The target is a MarR family transcriptional regulator from Sphingomonas.

Target sequence: MGGMIIPDMLQRRDTAKLHLRATTAPLPDGSMVFADVATRGDAAAGAAPGERARAIYEARRRRDTMLGNAGPLFHDPAWDIMLDLFVRGEQQEVVSVSSACVASCAPHSTALRCLKAMERKGLVAFERDPFDKRRRFVALNRDMRDRMADWLAEC

Starting binder: PRFRDLLDFLRRNRDRAEDFFSDFLGEDWKDLERLLRRFDNADSEDSFDGFIQFLKDLASLFYDDDDEDYREFRSYLDFLKDFFNRHA

Predicted starting complex, target first:
Amino acid sequence: MGGMIIPDMLQRRDTAKLHLRATTAPLPDGSMVFADVATRGDAAAGAAPGERARAIYEARRRRDTMLGNAGPLFHDPAWDIMLDLFVRGEQQEVVSVSSACVASCAPHSTALRCLKAMERKGLVAFERDPFDKRRRFVALNRDMRDRMADWLAEC
Amino acid sequence: PRFRDLLDFLRRNRDRAEDFFSDFLGEDWKDLERLLRRFDNADSEDSFDGFIQFLKDLASLFYDDDDEDYREFRSYLDFLKDFFNRHA
């Protein structure tokens, strides 16, 4: 009675099918964390905007603490997700969908609906890792990442 | 109790649960376990059913509704929901 019942179909994987659907390939340094990453970015510019994004994100968390039970009135899960994806993308970190939901600081169903809307608006993409078919992640679209970097540099 | 029963079930079967959910959902088990622990404090039927629906919605980001593997995954989640609701 303690064993998990897993349907046979769900235990099988077609690696050829998953391989054909890869949209990005990881670089040895892990720079595949941005969707459609094909353009070489300026590492120095990315580092400075990443620090600014982290500062904004952390200030919003300090604001949540200051506001206490009034904090939910100021929810902006999409912006929090974008900041988190930018920061972790600049660090070459792969971000799972569930991790992005946690970063939103919103209830999980709200965060997931927000991610779907962000994808429809062209802000993020849901990708599969071509070298590890078990890994799925969410990343900023390249154009959006570049626009965020420019915006953050002017802060 | 249904979240606690599900969590205990997954902990006792961690290797198979990790393989199943990581392979199909594409989630790091540590991130998924963190989410499950946040639901551990919810003891309402709506909260448990909401979690099952969250897993379905999570999978839908990567599969079309008519994908055969996705349909079987949804059916398995419905089996788990019914199983643990009957034992709550």

All structures here are computed, so every effect on binding is a prediction rather than a measurement.

The first variant changes the binder's R to W at position 16 and E to K at position 27. R16 grazes target I6 and Q11, while E27 hydrogen-bonds to target S96, S98 and the backbone of V97 and S98. The pair is predicted to make the binder inferior to the starting sequence, which remains the parent. No reliable binding mode emerges. Lysine cannot accept hydrogen bonds as glutamate does, a plausible cause, though W16 may also contribute.

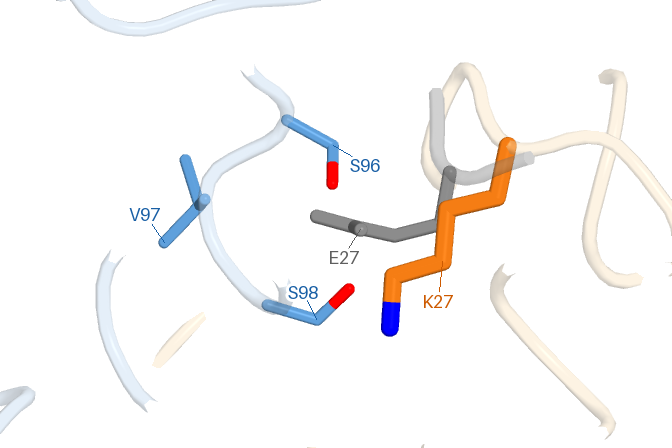
E to K at position 27, overlaid on the parent pose near target S96, V97 and S98, with the old side chain gray, the new orange and the target blue. In every panel, a dashed line is a polar contact in that particular model; the discussion ignores those that don't recur across predictions.

The next substitution is E to L at position 18, a helix 1 site that only brushes target R134. The prediction is a loss for binding. The complex cannot be modeled confidently, which so marginal a contact does not readily explain.

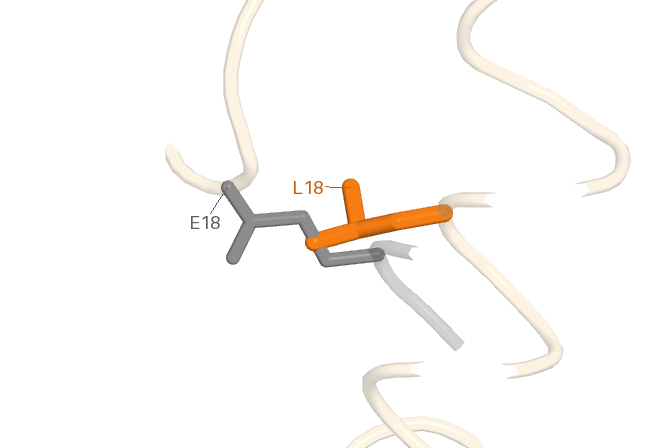
E to L at position 18, overlaid on the parent pose, with no target residue close enough to draw.

F to Y at position 39 is combined with Y to Q at position 76. F39 rests against target H108, while Y76 lies on target I6 and P7 and hydrogen-bonds to the I5 backbone. Following these substitutions, predicted binding is reduced. Placement becomes uncertain, possibly because glutamine lacks a ring to cover those nonpolar residues.

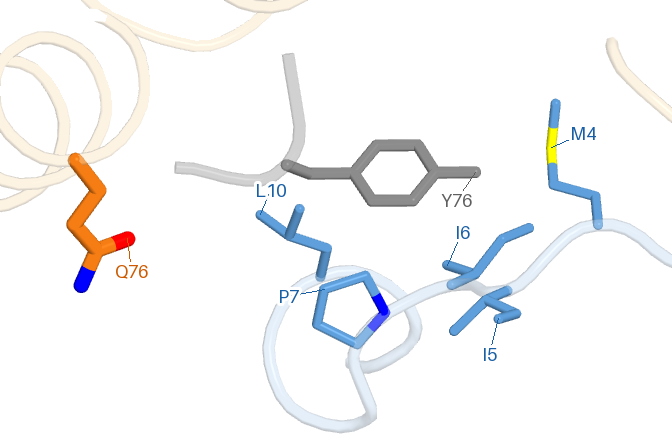
Y to Q at position 76, overlaid on the parent pose beside target M4 through P7 and L10.

F to L at position 39 alone replaces the helix 2 ring beside target H108. In modeled binding, this variant is on par with the parent sequence and is not retained. Leucine makes no persistent contact, suggesting that the phenylalanine contact contributes little.

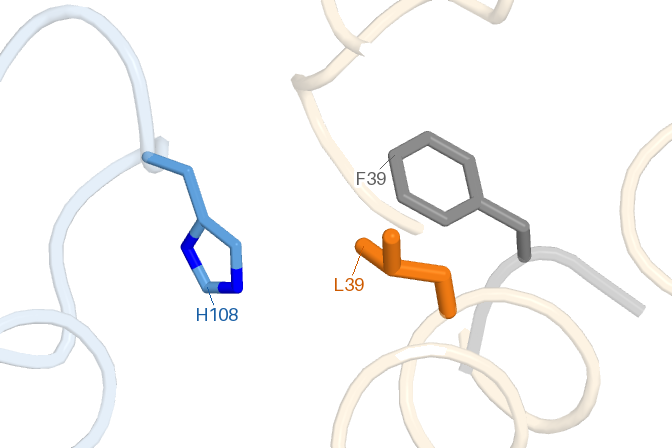
F to L at position 39, near target H108.

F to Y at position 83 alters a helix 4 residue with no consistent target contact. This is a computed gain for binding, and the variant becomes the parent sequence. Y83 and binder F79 now meet target M4, and binder F9 reaches M1. The hydroxyl may favor a ring position that helps enclose the target's N-terminus.

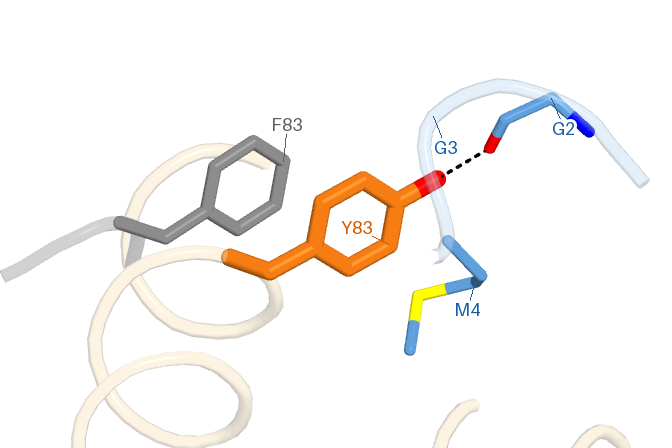
F to Y at position 83, with target G2, G3 and M4.

F to W at position 62 enlarges a helix 3 residue that touches target L20 and R136. Predicted binding is enhanced, and W62 is carried forward. It lies against target F126, E127, R128 and R136 and makes a backbone hydrogen bond with R128. The broader ring probably covers this strand surface more fully.

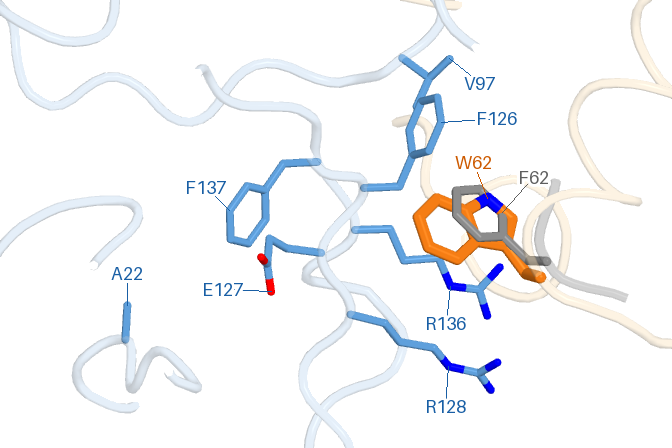
F to W at position 62, with target V97, F126, E127, R128 and R136.

L to W at position 25 accompanies G to D at position 26. Both original residues skim target R136, and G26 also R134. The variant is predicted to bind far less well than the parent sequence. No dependable complex results. Added bulk or loss of glycine's flexibility could distort the loop bearing binder E27.

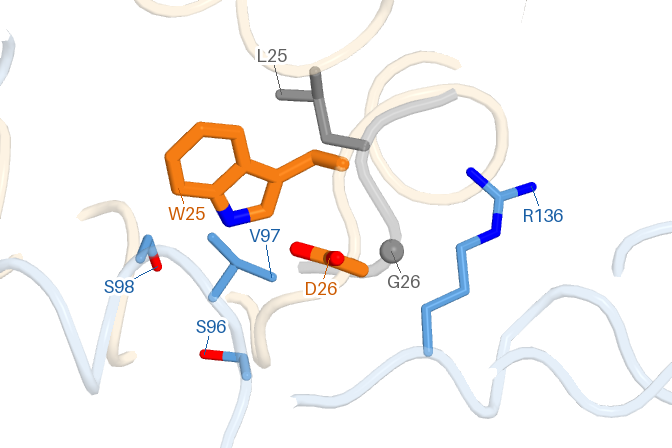
L to W at position 25 and G to D at position 26, overlaid on the parent pose near target S96, V97, S98 and R136.

F to L at position 84 shrinks a side chain in contact with target M4. The substitution is computed to be neutral and is not kept. L84 loses the contact, perhaps harmlessly because other binder rings still surround M4.

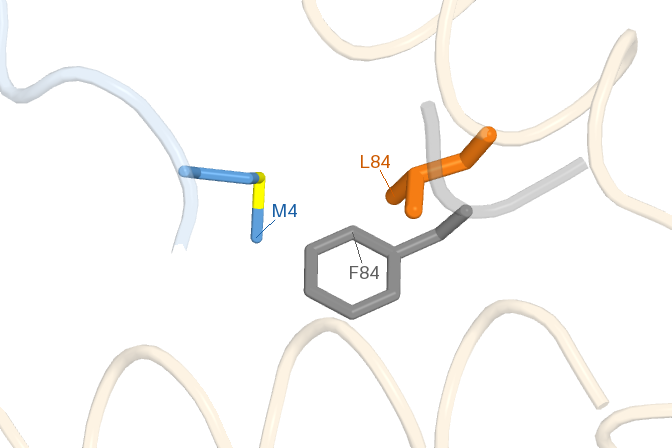
F to L at position 84, near target M4.

L to M at position 25 and S to D at position 60 alter residues lightly touching target R136 and K116, respectively. Predicted binding is essentially unaltered, and the parent sequence stands. M25 remains peripheral and D60 forms no lasting salt bridge with K116, which probably explains the lack of effect.

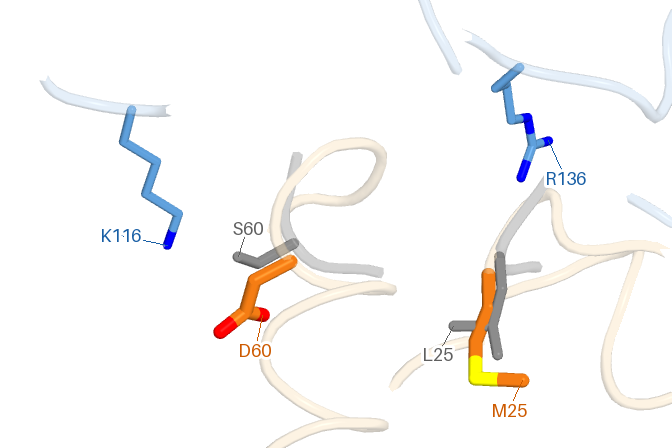
L to M at position 25 and S to D at position 60, with target R136 and K116.

D to N at position 31 is paired with Y to Q at position 63. D31 hydrogen-bonds to target S96, and Y63 sits at the fringe of target R13 and R136. The modeled binder is inferior to the parent sequence. N31 preserves the hydrogen bond and Q63 still grazes R136, but binder F20 loses target I6, and binder F24 loses L10 and its backbone bond to R136. The cost may therefore be indirect.

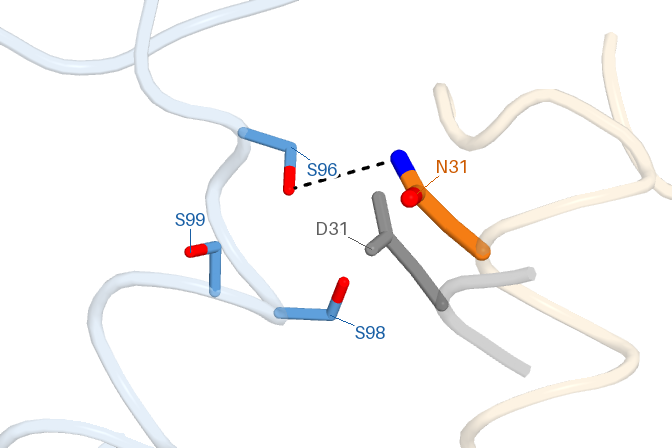
D to N at position 31, with target S96, S98 and S99.

Another variant carries E to D at position 27, which bonds to target S96 through S98, and Y to L at position 63, which lies loosely by target R13 and R136. The prediction is a large loss for binding. The binder has no well-defined placement. Aspartate may be too short to reproduce the glutamate network, although its effect is not isolated.

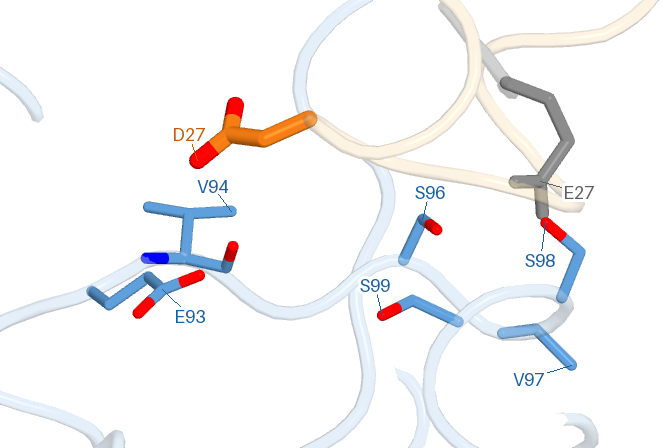
E to D at position 27, overlaid on the parent pose near target S96 through S99.

S to L at position 22 comes with F to M at position 24. S22 brushes target R134 and R136, while F24 contacts target L10 and R13 and bonds through the backbone to R136. Following these substitutions, predicted binding is enhanced, and both enter the parent sequence. Neither new residue holds a target contact. However, binder R16 gains a salt bridge with target D8, binder G26 a backbone bond with R136, and binder W62 a contact with V97. Helix 1 may simply seat better.

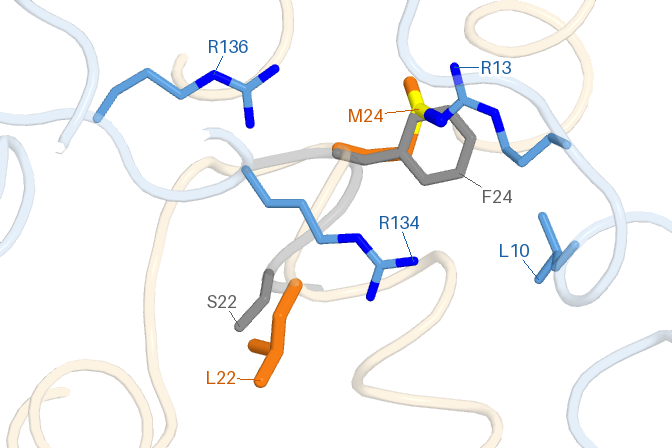
S to L at position 22 and F to M at position 24, with target L10, R13, R134 and R136.

F to D at position 9 is tested with W to F at position 62. F9 covers target M4 and I6, and W62 spans target L18, L20, V97, F126 and R136. The variant is predicted to be far inferior to the parent sequence. The binder shifts, D9 scarcely reaches the target's N-terminus, and F62 keeps only F126 and R136. The smaller ring was already less favorable alone, and a charge beside nonpolar M4 likely adds to the penalty.

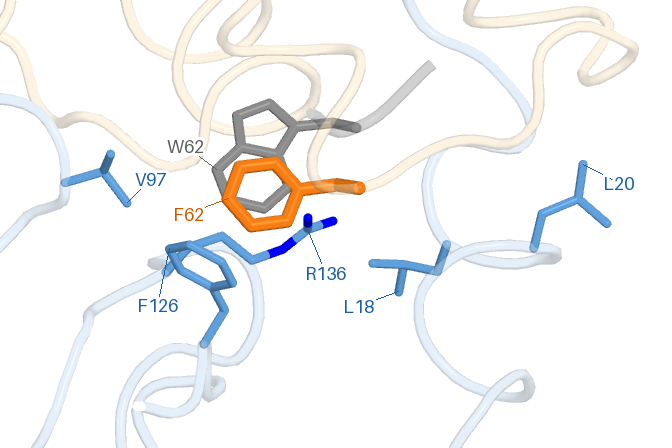
W to F at position 62, with target L18, L20, V97, F126 and R136.

E to R at position 27 and D to F at position 67 replace, respectively, the partner of target S96 and S98 and a loop residue just touching target K17. This is a large computed loss for binding. No credible arrangement is found. Arginine, like lysine, cannot stand in as a hydrogen-bond acceptor, though F67 may share responsibility.

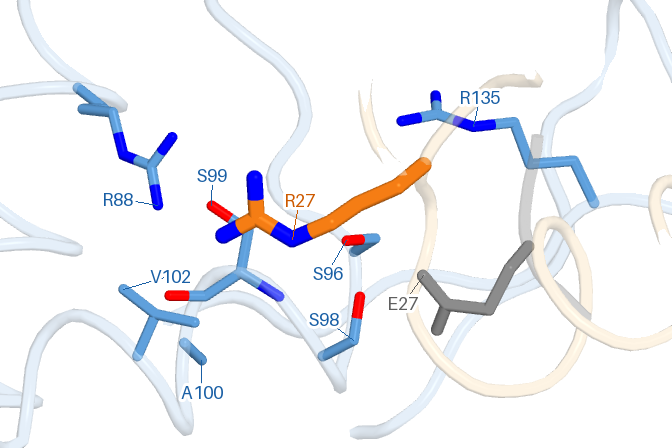
E to R at position 27, overlaid on the parent pose near target S96, S98 and S99.

F to M at position 9 joins F to N at position 54. F9 lies on target M4 and I6, and F54 on target C101, H108 and L112. Predicted binding is sharply reduced. M9 contacts M1 and M4, N54 retains only H108, and binder E27 loses its bond to S96. A small polar side chain probably leaves C101 and L112 poorly covered, but the two substitutions cannot be separated.

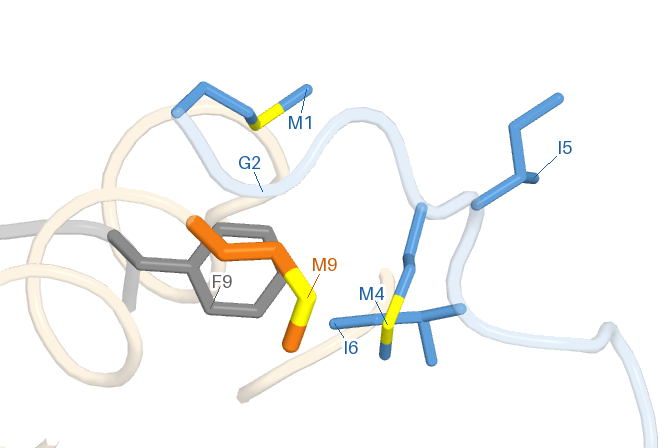
F to M at position 9, with target M1, M4, I5 and I6.

E to D at position 27 is now paired with L to I at position 61. E27 bonds to target S96 and S98, and L61 contacts target V97, L112, K116 and F126. In modeled binding, the variant falls below the parent sequence. D27 bonds only to S98, consistent with insufficient reach, while I61 keeps V97 and F126.

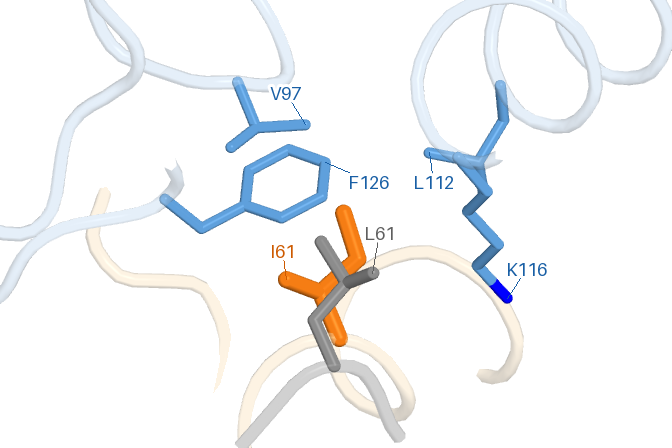
L to I at position 61, with target V97, L112, K116 and F126.

F to Y at position 39, against target H108, is combined with L to V at position 61, amid target V97, L112, K116 and F126. The pair is a predicted gain for binding and is retained. Y39 adds a hydrogen bond to H108, V61 keeps V97 and F126, and the binder shifts, moving its D23 salt bridge from target R134 to R136. The new hydrogen bond or the smaller valine could be responsible. The result also suggests that Q76 caused the loss in the earlier Y39 variant.

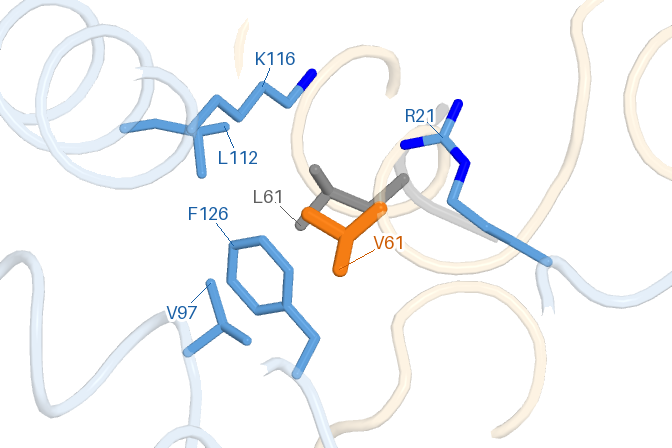
L to V at position 61, with target V97, L112, K116 and F126.

This last variant is the best overall and is predicted to bind far better than the start, with a confidently modeled interface. It carries L22, M24, Y39, V61, W62 and Y83.

Final binder: PRFRDLLDFLRRNRDRAEDFFLDMLGEDWKDLERLLRRYDNADSEDSFDGFIQFLKDLASVWYDDDDEDYREFRSYLDFLKDYFNRHA

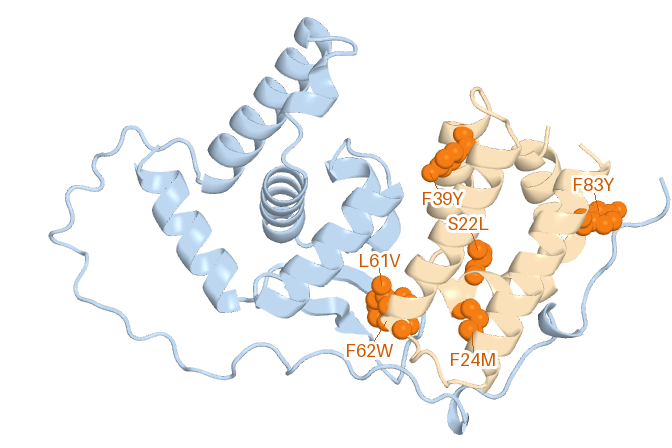
The final complex, with the target pale blue, the binder pale orange and side chains differing from the start as orange spheres.

For this target, the predictions favor aromatic cover over nonpolar surfaces, together with well-placed hydrogen bonds. Binder F9, F20, Y76, F79 and Y83 enclose the target's N-terminal stretch from M4 to L10. F54, L58 and V61 cover the surface formed by target V97, C101, L112 and F126, and W62 suits the strands bearing F126 and R136. Tyrosine at 83 and tryptophan at 62 are the individually supported improvements. The polar contacts center on binder E27 and D31 at target S96 and S98, with D23 at R136 and Y39 at H108.

The predictions argue against shortening E27 or reversing its charge, placing small polar residues at 9, 54 or 76, and enlarging 25 and 26 together, although all this evidence comes from paired substitutions. Leucine at 18 is also disfavored, whereas positions 60 and 84 appear tolerant of the changes tried.